Side-chain replacements in a minibinder against a CdiI immunity protein

The target is a CdiI immunity protein domain-containing protein from Amycolatopsis.

Target sequence: MNEQLERWKLLRRLAADYLWRWDIYGVGEDRQFAPTEYDDWAEDLTKVLMREPTRETVRAVLARRIAEDGISGESLGSFDIDGLLAEIGSSKER

Starting binder sequence: SAEEIVEEYIEAAKHGADSPEYKDFMRRYGLKSNQELGEFFRSLVSQFSIEQLEAVLERVEEEKPKLSKGDYKRMVRLTEIQLLRKLQ

This is the structural model for those sequences.
Amino acid sequence: MNEQLERWKLLRRLAADYLWRWDIYGVGEDRQFAPTEYDDWAEDLTKVLMREPTRETVRAVLARRIAEDGISGESLGSFDIDGLLAEIGSSKER
Amino acid sequence: SAEEIVEEYIEAAKHGADSPEYKDFMRRYGLKSNQELGEFFRSLVSQFSIEQLEAVLERVEEEKPKLSKGDYKRMVRLTEIQLLRKLQ
């Protein structure tokens, strides 16, 4: 229980960090006025990250969120999926 | 003008993000991603007075039924942020 909660917290923080780097809505330096902008995205992404994520499953959850919001898929290519997965792999070295 | 470009974006967005109209808007302004679109919109509305920002919000609410969730959210959120900045 505690280990899974701590992993959730770690992955949630990583998910949020990568979503803010991507910043699909272009909030930019105004983040302080919209600090929760990507919270629902981060929750959905974290659920995927908890379950042996692959490039395909991360791509799929982001594509689903993009489709739900009715926005272009071109921005998906700029999300650093490989960097996220590499960072998660390093944190798991146990 | 920034006002005219915002109106161009709203009109394009009413056709949906996959439409030729939306793609043409993105191409004409050199926008290659949704992040760039958001940054561009922000740069336009950051120039606006409080009255102009309120007019954008009214205009976007009029078109809400035709706008995707994402475009509506981008337009409203980024415009409201500029209002907050002017009121601080």

All structures and binding effects described here are computed predictions, not measurements.

The first mutant combines R42F and R85A and is predicted to be very harmful. In the starting binder, Arg42 and Arg85 both form salt bridges with the target's Asp30, and Arg85 also lies against its Phe33. Neither phenylalanine nor alanine can pair with a carboxylate, which may be why the model finds no dependable binding position. The starting design remains the incumbent.

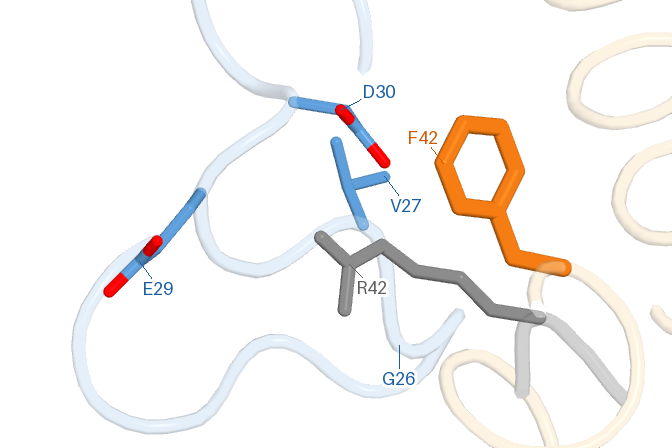
R42F near the target's Gly26, Val27, Glu29 and Asp30, with the old side chain gray, the new one orange and target residues blue. These views use one predicted model apiece and draw its polar contacts as dashes; the description keeps to bonds found in a majority of the models.

With L78E and I81D, the predicted effect is strongly negative. The binder's Leu78 rests on target Val27, and its Ile81 on target Asp30 and Phe33. The mutant cannot be placed reliably, probably because it puts acids against greasy side chains and beside another acid.

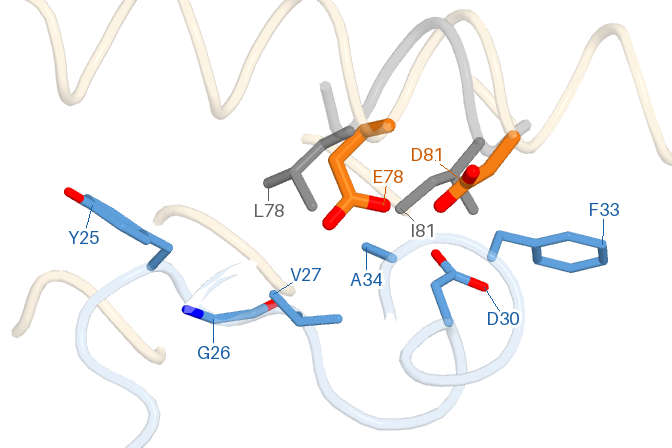
I81D and L78E with the target's Val27, Asp30 and Phe33.

A mutant carrying E39Q, F40H and Q88L is more likely to bind, by the model. Binder residue 39 keeps its contact with target Gly26, residue 40 has no lasting target contact, and residue 88 still just grazes target Phe33. The binder's Arg42 settles against Asp30, while its Lys73 and Leu78 let go of target Glu37 and Val27. These contacts do not explain the gain, though shedding a negative charge near an acidic surface may help. This mutant becomes the incumbent.

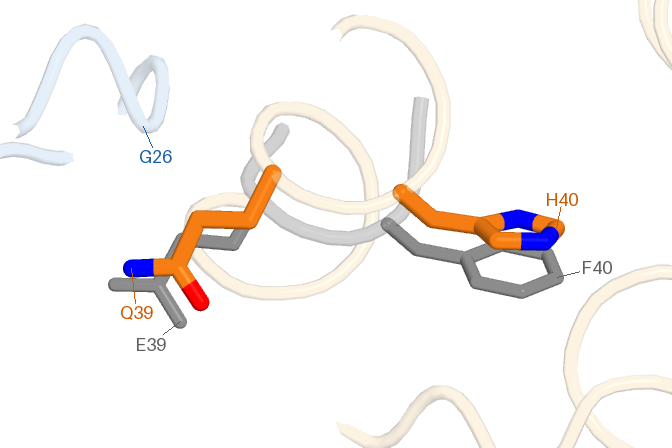
E39Q and F40H with the target's Gly26.

Adding D71G and K73A is predicted to weaken binding greatly, and no convincing complex emerges. The binder's Asp71 hardly meets the target, but its Lys73 lies against target Tyr25 and now pairs with target Asp69. Alanine lacks the reach and charge for this, and glycine may also loosen the binder's helix.

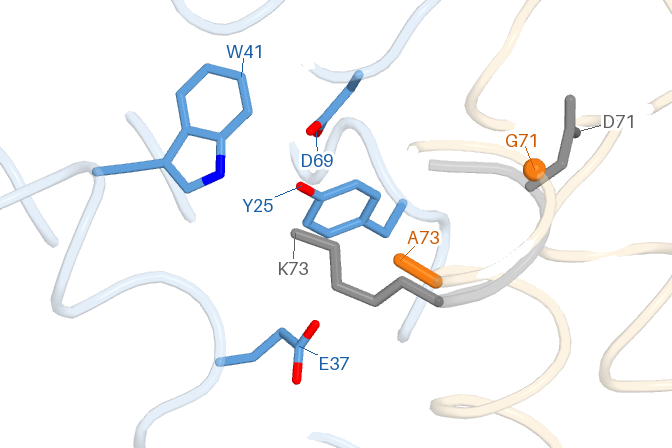
K73A and D71G with the target's Tyr25, Glu37, Trp41 and Asp69.

The combination of A17H, R42E and S68R is much less likely to bind, by the model, which leaves its position uncertain. In the incumbent, Ala17 touches target Ile71, Ser68 hydrogen-bonds to the backbone of target Asp69, and Arg42 pairs with target Asp30. Turning that pair into two repelling acids is a plausible cause, although the replacements cannot be judged separately.

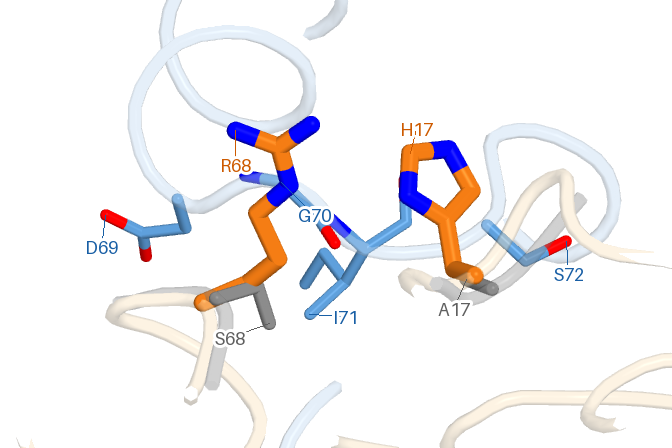
A17H and S68R with the target's Asp69, Gly70, Ile71 and Ser72.

For R42S with K69P, the predicted effect is large and negative. The binder's short Ser42 gives up the salt bridge to target Asp30 and only brushes Gly26. Its Pro69 still touches target Asp69, but its Asn34 loses hydrogen bonds to target Ser72 and Ser75. Hydrogen bonds gained elsewhere apparently do not compensate.

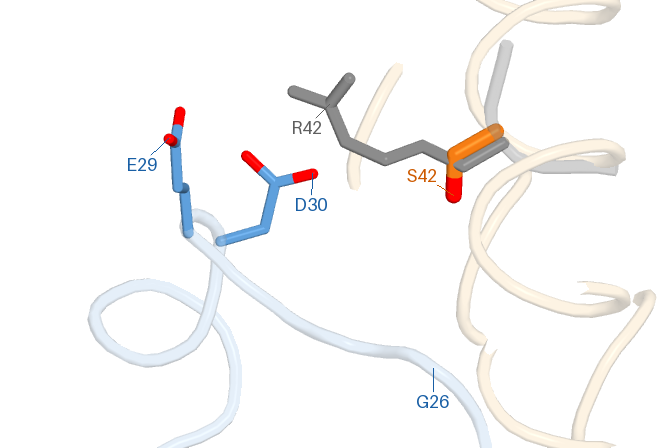
R42S with the target's Gly26, Glu29 and Asp30.

Q35E together with K73M is predicted to be very harmful. The binder's Gln35 hydrogen-bonds to the backbone of target Trp22 and Ile24. Glu35 keeps the Ile24 link and bonds to target Trp22, Ser75 and Ser78, but brings a negative charge near Asp23. Met73 loses the lysine's hold on target Tyr25 and Asp69. Those charge changes may outweigh the new hydrogen bonds.

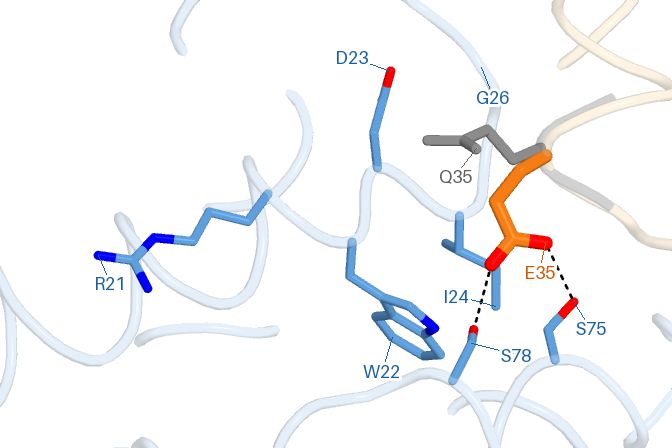
Q35E with the target's Trp22, Asp23, Ile24, Ser75 and Ser78.

The mutant with A17H and K64R is predicted to strengthen binding. Where the binder's Ala17 touches only target Ile71, histidine spreads across Gly70, Ile71 and Ser72 and hydrogen-bonds to the Ile71 backbone. The binder's Gln35 and Ser68 gain hydrogen bonds too, though its Gln39 and Arg42 ease away. Binder residue 64 has no stable target contact before or after, so His17 is the likelier contributor, but it is not tested alone. Both replacements pass into the new incumbent.

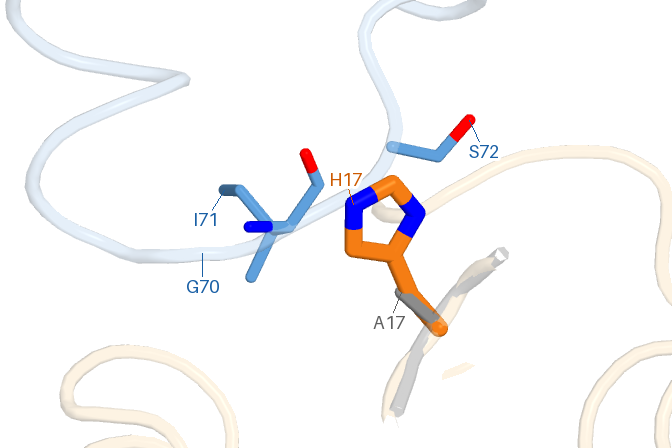
A17H with the target's Gly70, Ile71 and Ser72.

N34S plus R42Q makes binding far less likely, by the model. The binder's Asn34 nestles among target Ile24, Ile71 and Ser75 and hydrogen-bonds to Ser72 and Ser75. The shorter serine engages only Ile24, and neighbouring Gln35 loses hydrogen bonds as well. Gln42 bonds to target Val27 and Asp30, which Arg42 now merely skims, so the broken network around Asn34 is the more visible loss.

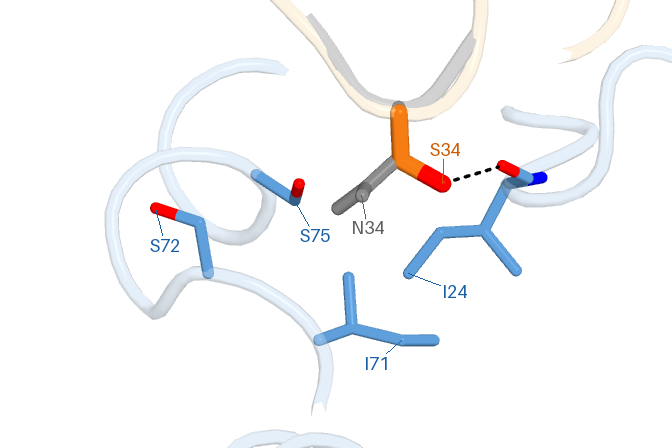
N34S with the target's Ile24, Ile71, Ser72 and Ser75.

Q35L and Q39S have a strongly negative predicted effect, with no trustworthy placement of the binder. Its Gln39 is only lightly in touch with target Gly26, whereas its Gln35 bonds to target Trp22, Ile24 and Ser75. A leucine side chain cannot form hydrogen bonds, which suggests a poor match for this polar site.

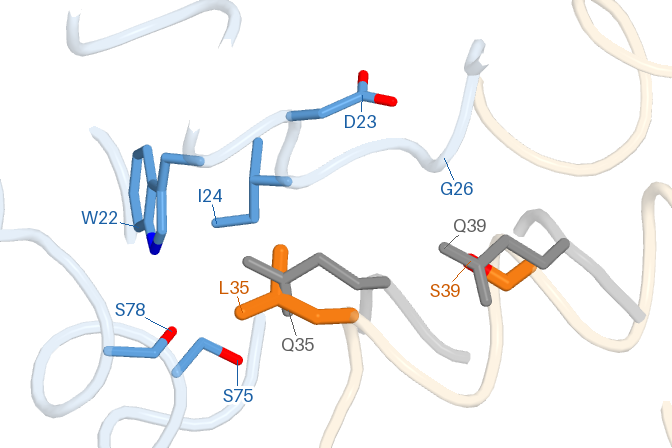
Q35L and Q39S with the target's Trp22, Asp23, Ile24, Gly26 and Ser75.

Pairing K69R with R85V is predicted to be harmful. The binder's Arg69 keeps the lysine's salt bridge to target Asp69 and adds one to Glu68, while staying close to the like-charged Arg65. Its Val85 still touches target Phe33 but cannot pair with Asp30. That loss may cost more than the new bridge returns.

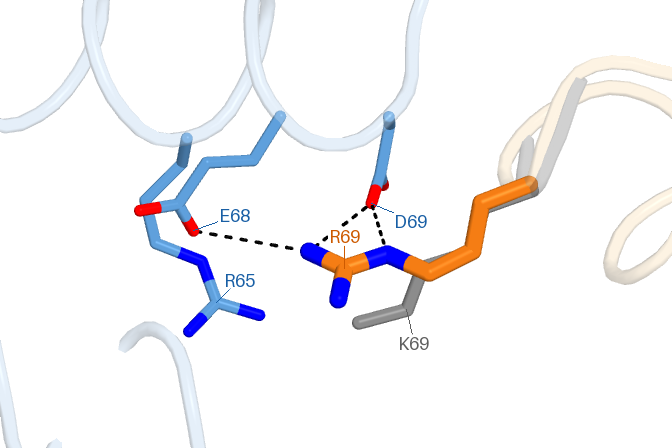
K69R with the target's Arg65, Glu68 and Asp69.

The mutant bearing G38Y, Q39H and G70D is predicted to weaken binding sharply. The binder's Tyr38 reaches target Tyr25 and Ile71, and its His39 bonds to the backbone of target Asp23. However, its Asp70 loses the backbone hydrogen bond that glycine makes to target Asp69, and its His17 comes away from target residues 70 to 72. Side chains in place of the glycines may crowd a close fit.

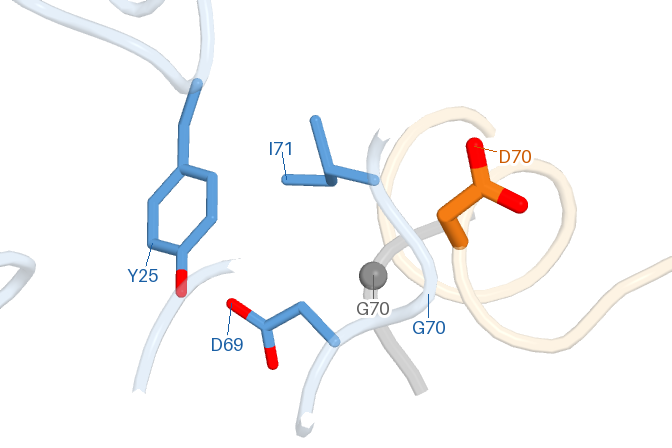
G70D with the target's Tyr25, Asp69, Gly70 and Ile71.

H17L with L84W is predicted to be harmless, but no real improvement, so the incumbent stays. The binder's Leu17 still covers target Ile71 and Ser72, without histidine's hydrogen bond or Gly70 contact. Its Trp84 meets target Phe33 as leucine does. Covering this target loop may matter more than bonding to it, unless the replacements offset each other.

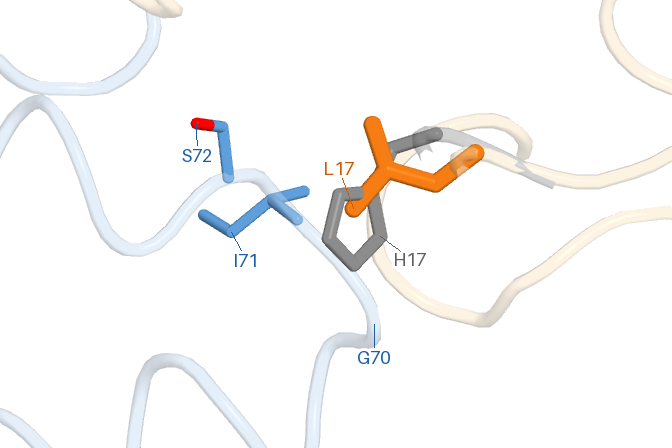
H17L with the target's Gly70, Ile71 and Ser72.

The predicted effect of L78V and I81L is negative. The binder's Leu81 preserves isoleucine's contacts with target Asp30 and Phe33, but its shorter Val78 no longer reaches target Val27. Side-chain length seems to count here, as well as hydrophobicity.

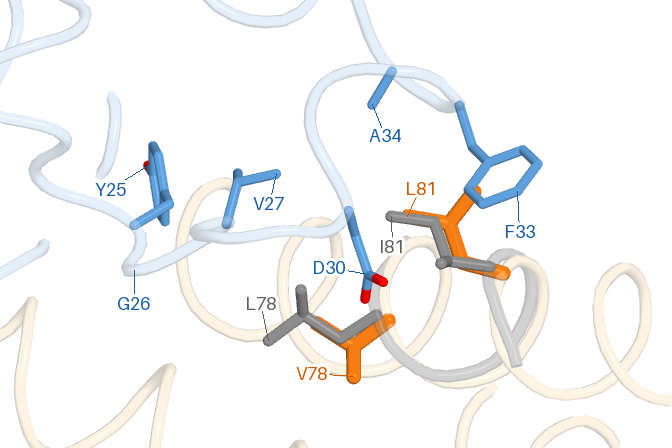
I81L and L78V with the target's Val27, Asp30 and Phe33.

Combining H17L with Q35W is predicted to be harmful. The binder's Leu17 again covers target Ile71 and Ser72. Its Trp35 keeps the backbone link to target Ile24 and leans on Asp23 and Gly26, but loses glutamine's hydrogen bonds to Trp22 and Ser75. Since H17L is tolerated alongside L84W, suspicion falls on Trp35.

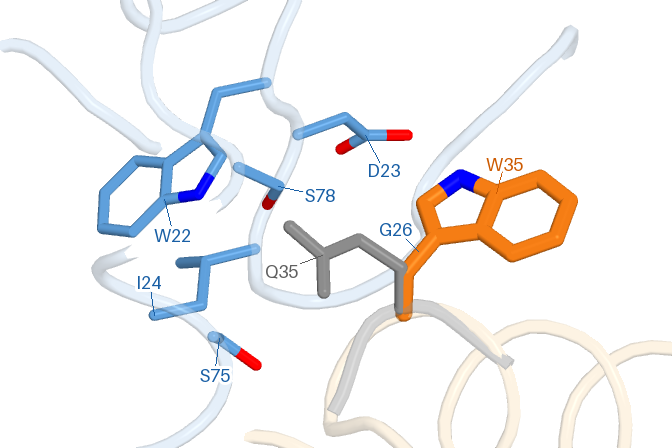
Q35W with the target's Trp22, Asp23, Ile24, Gly26 and Ser75.

With K73R and R74Y, the binder is much less likely to bind, by the model. Both positions stay against target Tyr25. Arg73 trades the salt bridge with target Asp69 for bridges to Glu37 and Asp40, and comes near the positive Arg65, while Tyr74 removes a positive charge. The binder's His17, Asn34 and Ser68 each lose some contact, hinting at a shifted fit.

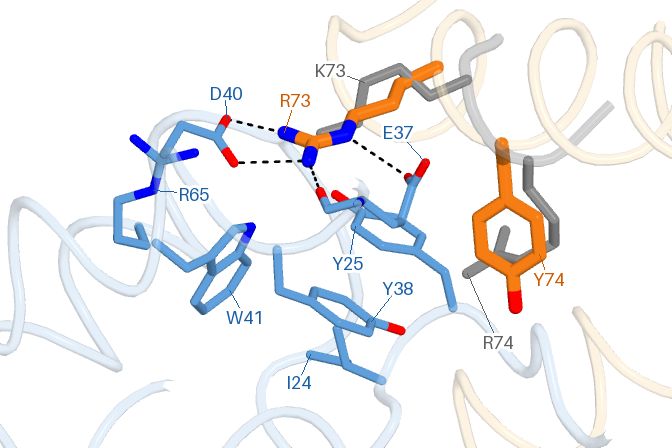
K73R and R74Y with the target's Tyr25, Glu37, Asp40 and Arg65.

The best design carries A17H, E39Q, F40H, K64R and Q88L. It has a confidently modelled interface and is predicted to bind far better than the start.

Final binder sequence: SAEEIVEEYIEAAKHGHDSPEYKDFMRRYGLKSNQELGQHFRSLVSQFSIEQLEAVLERVEEERPKLSKGDYKRMVRLTEIQLLRKLL

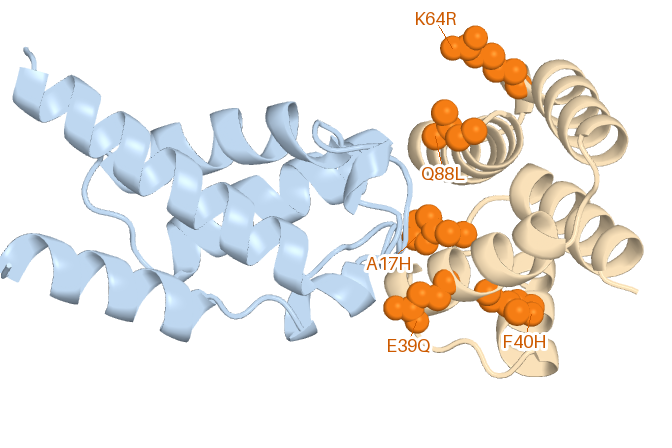
The whole final complex, with the target pale blue, the binder pale orange and side chains that differ from the start as orange spheres.

Against this target, the predictions favor positive side chains facing its acids: binder Lys69 and Lys73 at target Asp69, Arg77 at Glu37, and Arg85 and the more loosely placed Arg42 near Asp30. They favor neutral amides at binder positions 34 and 35, bonding to target Trp22, Ile24, Ser72 and Ser75. Hydrophobic binder residues Leu78, Ile81 and Leu84 cover target Val27 and Phe33, Lys73 and Arg74 rest on target Tyr25, and histidine or perhaps leucine at binder position 17 covers the target's Ile71 loop.

The predictions argue against removing those positive charges, adding acids to the interface, shortening binder residues 34 or 78, replacing Gln35, or enlarging the binder's Gly38 and Gly70. Because every mutant changes several residues at once, these preferences remain inferences.